# Designing a minibinder for a DUF1292 domain-containing protein

The target is a DUF1292 domain-containing protein from Bacillota.

Target sequence: MTERITLLDEMGNKVEFQVLATFGLDDSEYAALLPVNDLKSSTYLLRIEYDDDGGIILVGIDNDEELKDVIEAYEEIQKERLQ

Starting binder: SSSTTLNPRAKATARAEPNDDKNTATLYVKQTVDVTVESGGKKRSATVDYESPGVEVPLEEDDDGGKKVSRETIILVIIAIFLLVLEKILKLLQ

Folding the sequences together gives this model.
Amino acid sequence: MTERITLLDEMGNKVEFQVLATFGLDDSEYAALLPVNDLKSSTYLLRIEYDDDGGIILVGIDNDEELKDVIEAYEEIQKERLQ
Amino acid sequence: SSSTTLNPRAKATARAEPNDDKNTATLYVKQTVDVTVESGGKKRSATVDYESPGVEVPLEEDDDGGKKVSRETIILVIIAIFLLVLEKILKLLQ
């Protein structure tokens, strides 16, 4: 299932995002989002962490080995969805 | 060789206020977004505290027959806001 979220930017323009997947890998949780504009279709991959206070932490993936593992997991999920 | 490394990180919390007579809630998100850019042996960093205006989101029925905002919806809004704030910060750091 694909969900869309509409936000307003600082200038009041609508920006839409389409959720492609949230998934777990090992002990970590990840999310993939796609901006839903017609200029380009880039997918963003982020690691989701939780702190001791219950806050949600978002971290860019800058470890090459982790990024390869996350991309592989994401592509496997996409392969299953496209069947 | 010289390269640019981007290390963004955000901490976010959210609260939801149900809208009367609607099947929606207004979600308020606070985020602290940290960005470190490393290029050519130099580090630059910025930290921004951001509070969203309200974002109207649907309520879902929970196991007790009550209504709440799903955890997935909260996470998705937080991530989308993070991306918007990150883009602004990166422009400031260039």

All structures here are computed, and every statement about binding is a prediction drawn from them, not a measurement.

## Pro8Tyr/Ile79Leu

What does Pro8Tyr/Ile79Leu do to the starting binder? It brings a large predicted gain and becomes the template, the best design so far. In the binder's first strand, Tyr8 keeps proline's backbone hydrogen bond to target Gly60 and adds one to the Leu45 backbone. In the helix, Leu79 still meets target Leu33 and Leu58, trading Ile48 for Val19, Ala31 and Leu46. Leucine branches farther from the backbone and may fit this hydrophobic pocket better, though either mutation could be responsible.

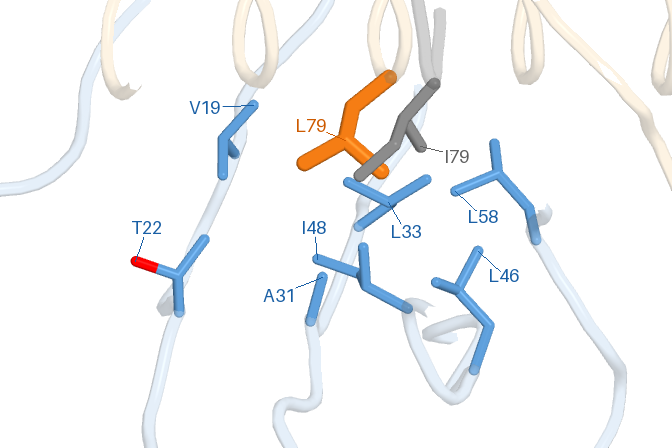
Ile79Leu near target Val19, Ala31, Leu33, Leu46 and Leu58, with the old side chain gray, the new one orange and target residues blue. Dashes in these pictures mark polar contacts in a single prediction; only those that persist from model to model count as bonds in the text.

## Tyr8Thr/Ala12Val/Arg71Ile

How does Tyr8Thr/Ala12Val/Arg71Ile compare? Predicted binding is far weaker, and no reliable complex emerges. In the template, Tyr8 and Ala12 pair with the target's backbone at Gly60 and Ile56, while helix residue Arg71 rests against target Tyr50. Threonine probably cannot match tyrosine's reach, but the cause remains unresolved.

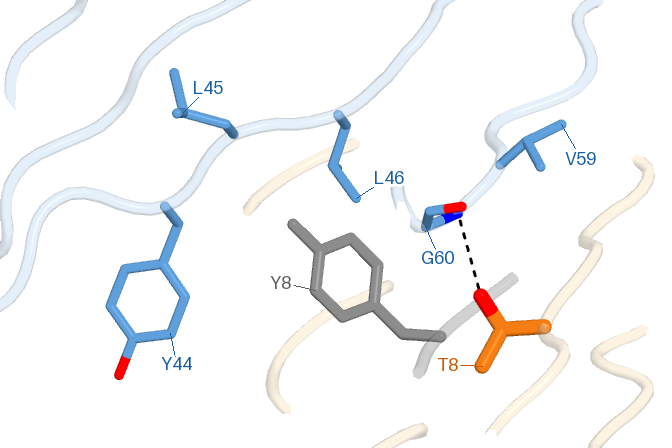
Tyr8Thr beside target Leu45, Val59 and Gly60.

## Arg9Val/Leu79Phe

What follows from Arg9Val/Leu79Phe? The variant shows a predicted loss. Strand position 9 only grazes the target with either residue. Phe79 reaches target Tyr44 but leaves Val19 and Ala31, and binder Tyr8 loses its bond to target Leu45. The rigid ring may sit differently in the pocket.

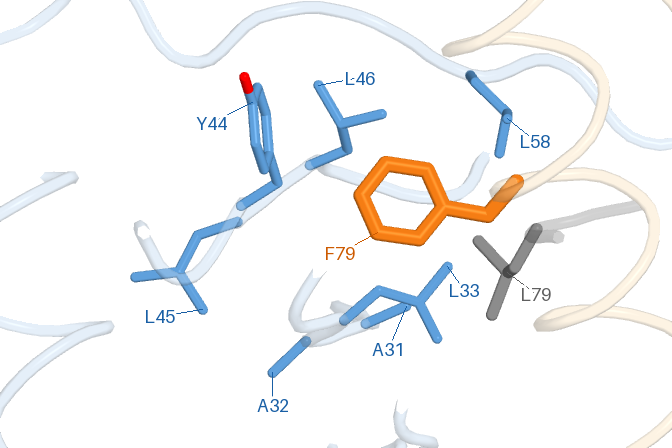
Leu79Phe among target Leu33, Tyr44, Leu46 and Leu58.

## Ala10Val/Phe82Trp

How does Ala10Val/Phe82Trp fare? It is predicted to be severely damaging, leaving the binder's placement uncertain. Ala10 pairs with the backbone of target Leu58, and Phe82 lies against Leu46 and Leu58. Both replacements are larger, so crowding where strand and helix converge is plausible.

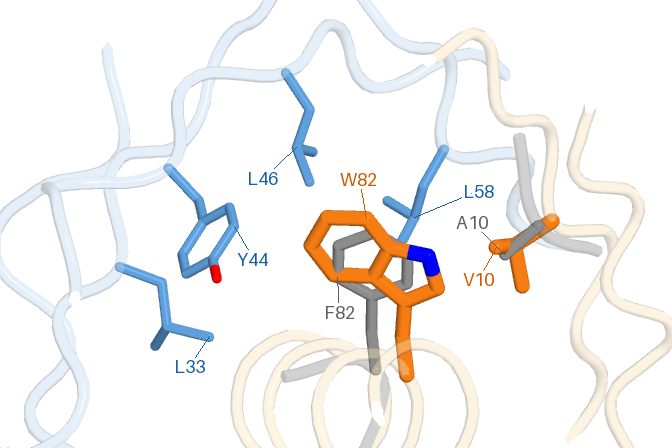
Phe82Trp and Ala10Val near target Leu46 and Leu58.

## Leu76Val/Leu90Asn

What is the effect of Leu76Val/Leu90Asn in the helix? Predicted binding is weaker. The shorter Val76 retains target Ile5 and Val19 but misses Glu3. Polar Asn90 gives up a light touch on target Tyr44, from which binder Glu87 also separates. Thinner coverage at both sites may explain the loss.

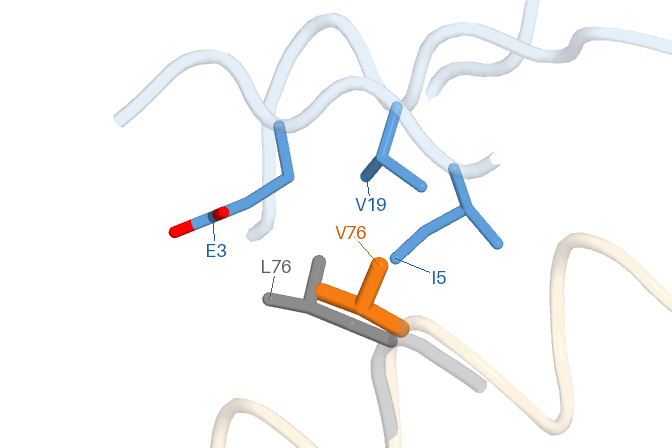
Leu76Val beside target Glu3, Ile5 and Val19.

## Tyr8Arg/Arg9Trp

What happens with Tyr8Arg/Arg9Trp in the first strand? The pair is predicted to weaken binding. Arg8 preserves the backbone bond to target Gly60 but loses the Leu45 bond and the packing against Val59 and Gly60. Trp9, despite its size, remains peripheral. Backbone pairing apparently supplies only part of tyrosine's contribution.

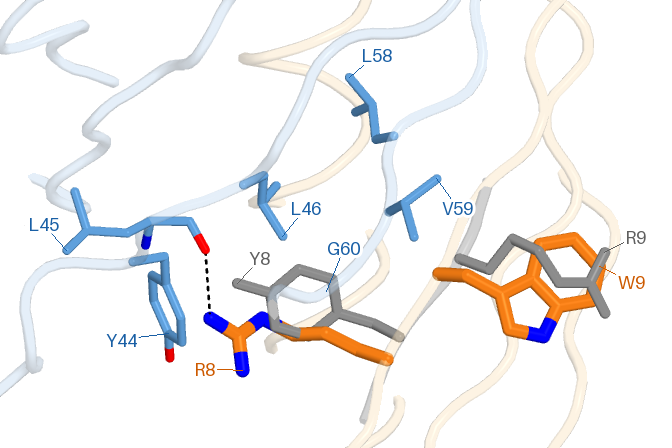
Tyr8Arg and Arg9Trp near target Leu45, Leu58, Val59 and Gly60.

## Gln31Asn/Leu79Phe

Where does Gln31Asn/Leu79Phe leave the design? The result is a predicted loss. Asn31, in the second strand, drops a faint contact with target Leu58. Phe79 adds target Ala32 and Tyr44 but again misses Val19, and the bond from binder Tyr8 to target Leu45 again disappears. Touching more residues need not mean fitting better.

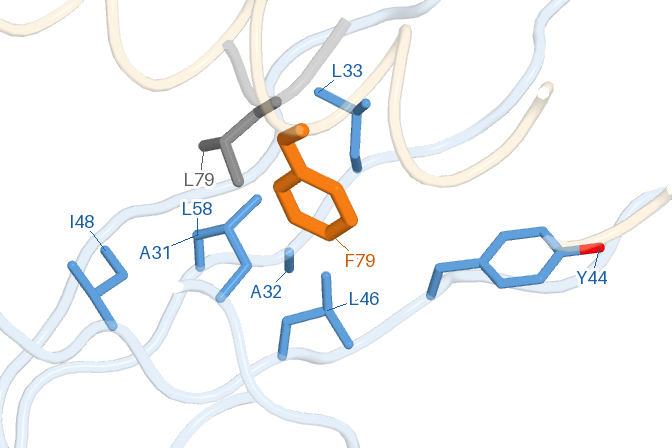
Leu79Phe among target Ala31, Ala32, Leu33, Tyr44, Leu46 and Leu58.

## Leu79Ile/Lys88Ala

How does the helix respond to Leu79Ile/Lys88Ala? Binding is predicted to weaken. Restoring isoleucine forfeits target Val19 and Ala31, while Ala88 removes the salt bridge to target Glu10. Either the reduced packing or the missing charge pair could account for this.

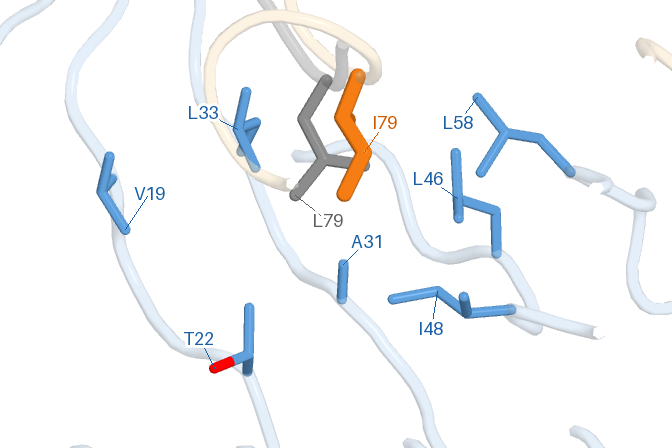
Leu79Ile among target Val19, Ala31, Leu33, Leu46 and Leu58.

## Ala10Phe/Leu84Gln

What does Ala10Phe/Leu84Gln produce? A large predicted loss, with no dependable binding arrangement. Gln84 puts a polar amide where leucine covered target Leu7, Asp9 and Phe17. Phe10, like Val10 earlier, enlarges a residue paired with target Leu58. Space there may be tight, although neither enlargement is tested alone.

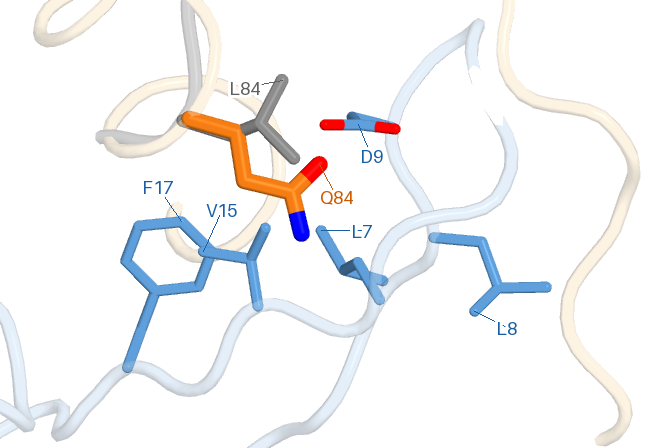
Leu84Gln, overlaid on the template's pose, near target Leu7, Asp9, Val15 and Phe17.

## Glu72Arg/Glu87Met

What comes of Glu72Arg/Glu87Met? It is predicted to be advantageous and becomes the template. Glu72 had no stable partner, whereas Arg72 forms a salt bridge with target Glu3. Met87 surrenders a hydrogen bond to target Tyr44 but lies against both that ring and Pro35. Binder Tyr8 now meets Tyr44 too. Both helix mutations remove negative charge facing an acidic target, and both may contribute.

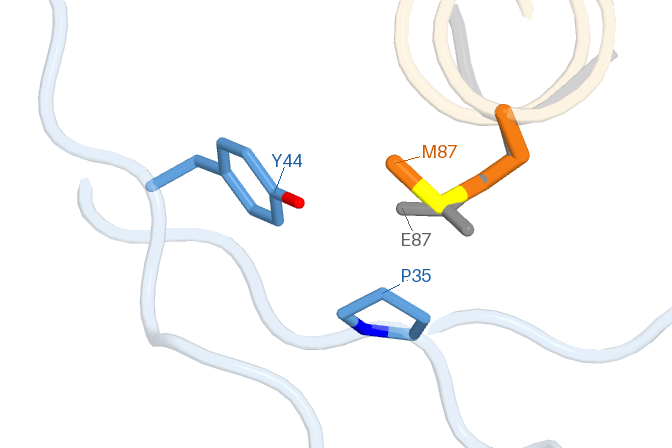
Glu87Met beside target Pro35 and Tyr44.

## Lys11Leu/Ile78Tyr

How does Lys11Leu/Ile78Tyr compare with this template? Predicted binding is weaker. Strand residue Leu11 touches target Asp51 and Gly55 but cannot reproduce lysine's salt bridge to Asp51. In the helix, Tyr78 meets only target Ile56, as isoleucine did. The lost charge pair is a likely cost.

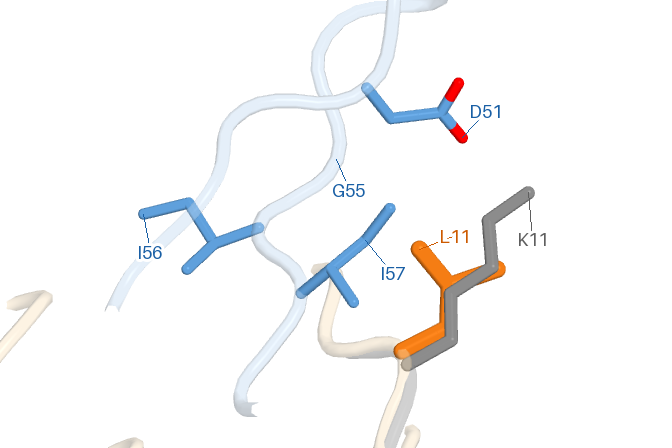
Lys11Leu near target Asp51, Gly55 and Ile57.

## Leu84His/Leu90Ala

What does Leu84His/Leu90Ala change? The mutations are predicted to be damaging. His84 keeps target Phe17 but loses Val15, and Ala90 no longer reaches target Tyr44. Together with the Gln84 variant, this suggests that position 84 suits a nonpolar residue, though neither case isolates it.

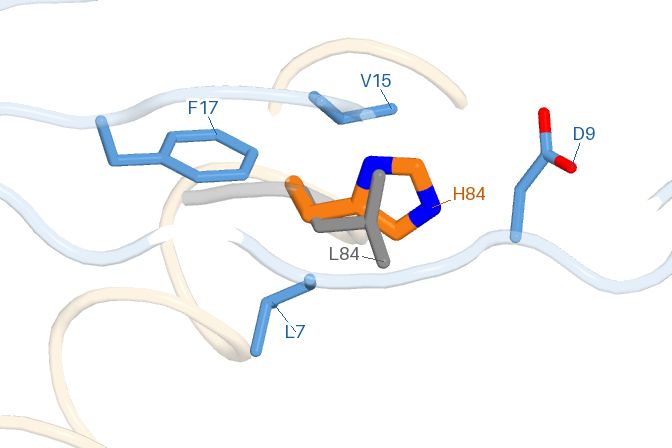
Leu84His beside target Val15 and Phe17.

## Tyr50Gln/Leu83Gln

What results from Tyr50Gln/Leu83Gln? There is a predicted loss. Binder position 50, in the third strand, gives up only a glancing contact with target Glu10. Helix residue Gln83 retains target Phe17 and Leu33 but loses Leu34, Pro35 and Tyr44. An amide probably suits this hydrophobic surface poorly.

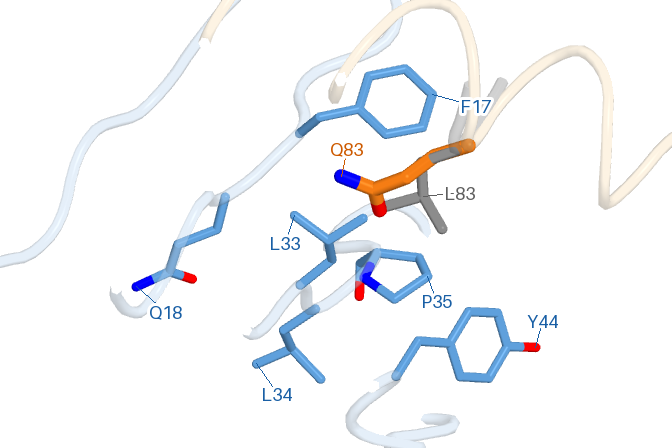
Leu83Gln among target Phe17, Leu33, Leu34, Pro35 and Tyr44.

## Arg71Leu/Leu79Trp

How does Arg71Leu/Leu79Trp perform? Predicted binding is much weaker, and the model finds no convincing complex. Tryptophan may overfill the pocket around position 79. However, Arg71, which leans on target Tyr50, was also replaced in an earlier variant with no reliable complex, so either mutation could be the cause.

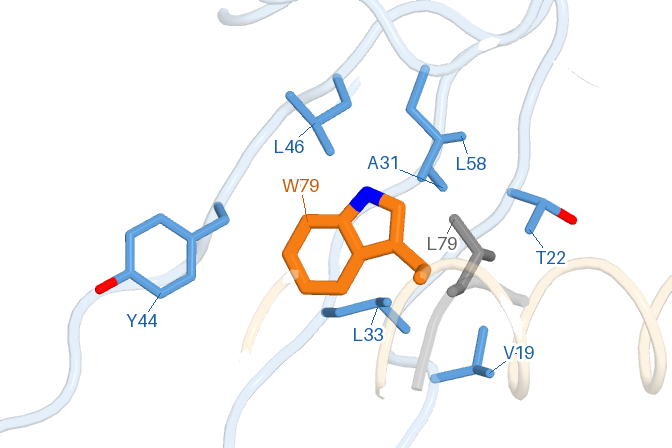
Leu79Trp near target Val19, Ala31, Leu33, Leu46 and Leu58.

## Leu79Glu/Ala80Phe

What happens to the helix with Leu79Glu/Ala80Phe? The variant suffers a large predicted loss. Of leucine's target partners, Glu79 keeps only Leu33, and a carboxylate is costly to bury among hydrocarbons. Phe80 adds target Gln18 and Val19 to alanine's Ile5, Leu7 and Phe17, but this does not rescue the variant, and its bulk may itself interfere.

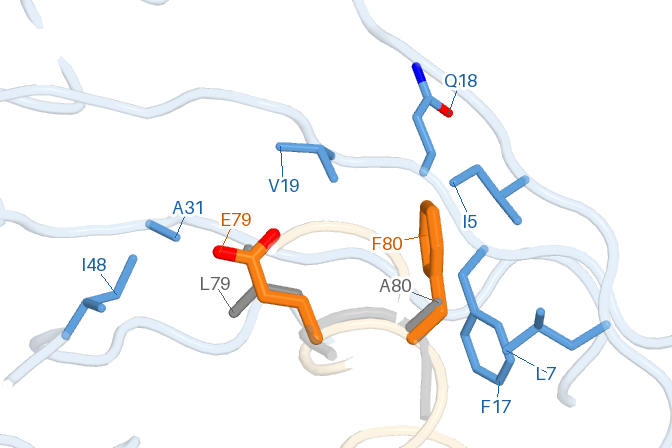
Leu79Glu and Ala80Phe near target Ile5, Leu7, Phe17, Gln18 and Val19.

## Glu38Thr/Val55Gln/Ala80Gly

What is the effect of Glu38Thr/Val55Gln/Ala80Gly? It is predicted to strengthen binding and becomes the template. Gln55, in the fourth strand, keeps valine's contact with target Leu7, adds Leu8 and hydrogen-bonds to the Leu8 backbone. Nearby, binder Pro53 settles against target Leu8, Asp9 and Glu10. Gly80 merely brushes target Leu7 and Phe17, and position 38 has no lasting contact before or after. The contacts around Gln55 offer the clearest explanation, but no mutation is isolated.

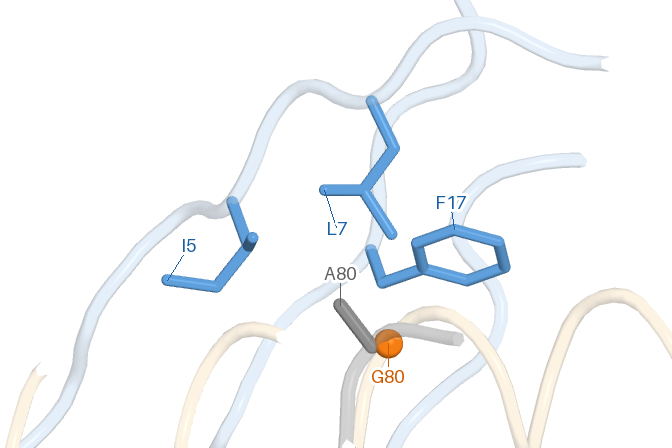
Ala80Gly beside target Ile5, Leu7 and Phe17.

## Leu79Phe/Met87Glu

How does this template take Leu79Phe/Met87Glu? Predicted binding is far weaker. Phe79 loses target Val19 and Leu46, and Glu87 holds neither of methionine's partners, Pro35 and Tyr44. As in every Phe79 variant, binder Tyr8 loses its bond to target Leu45, suggesting that a misfit in the helix can disturb the neighboring strand.

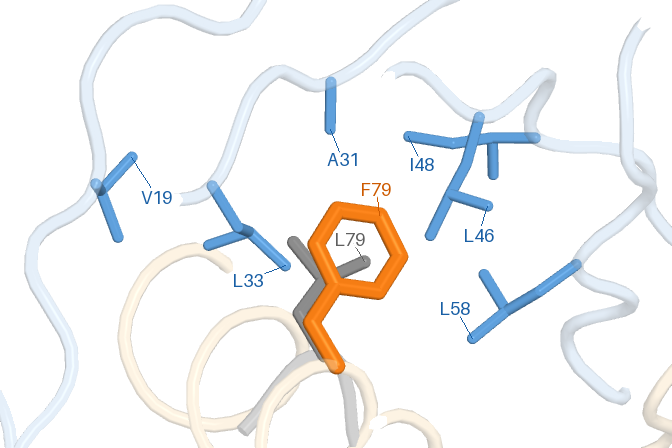
Leu79Phe among target Val19, Ala31, Leu33, Leu46 and Leu58.

## Leu6Tyr/Arg9Gln

What does Leu6Tyr/Arg9Gln do in the first strand? It gives a predicted loss. Tyr6 lacks leucine's contact with target Tyr44, and Gln9 touches target Ile57 instead of Val59. Every variant replacing Arg9 fares worse, perhaps because positive charge suits this acidic target, but each also carries another mutation.

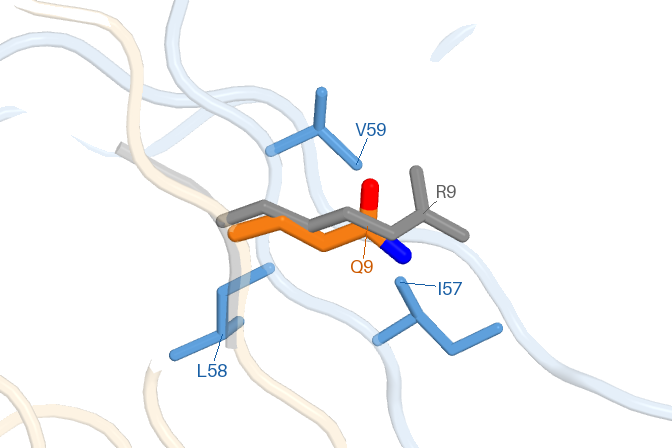
Arg9Gln near target Ile57, Leu58 and Val59.

## What the target asks of a binder

The best design carries Pro8Tyr/Glu38Thr/Val55Gln/Glu72Arg/Ile79Leu/Ala80Gly/Glu87Met. Its interface is modeled with confidence, and its predicted binding is far stronger than the starting binder's.

Final binder: SSSTTLNYRAKATARAEPNDDKNTATLYVKQTVDVTVTSGGKKRSATVDYESPGQEVPLEEDDDGGKKVSRRTIILVILGIFLLVLMKILKLLQ

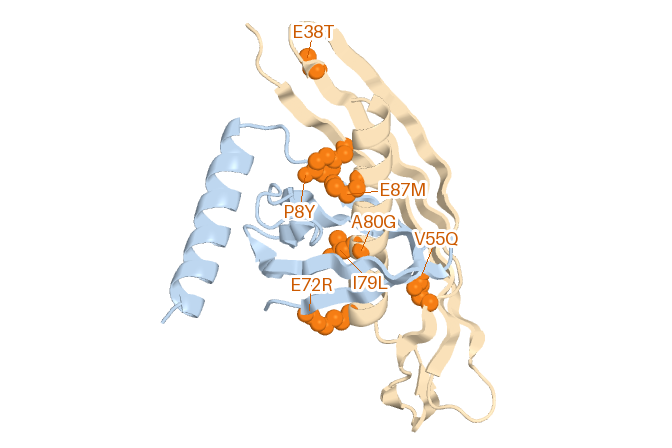
The final complex, with the target pale blue, the binder pale orange and side chains that differ from the start as orange spheres.

The predictions favor a binder strand paired with target Ile56, Leu58 and Gly60, with tyrosine at binder position 8 and small residues at 10 and 12. Beside it, they favor a hydrophobic helix face: Leu79 in the pocket around target Val19, Ala31, Leu33, Leu46 and Leu58, supported by Leu76, Phe82, Leu83, Leu84 and Met87, with a small residue at 80.

At the edges, the preferred designs pair binder Lys11, Arg72 and Lys88 with target Asp51, Glu3 and Glu10, respectively. They also keep binder Arg71 against target Tyr50 and binder Gln55 bonded to the target's Leu8 backbone.

The predictions argue against aromatic or charged residues at binder position 79, bulk at 10, polar residues at 83 and 84, and removal of those salt bridges. Because every variant combines mutations, these preferences remain inferences.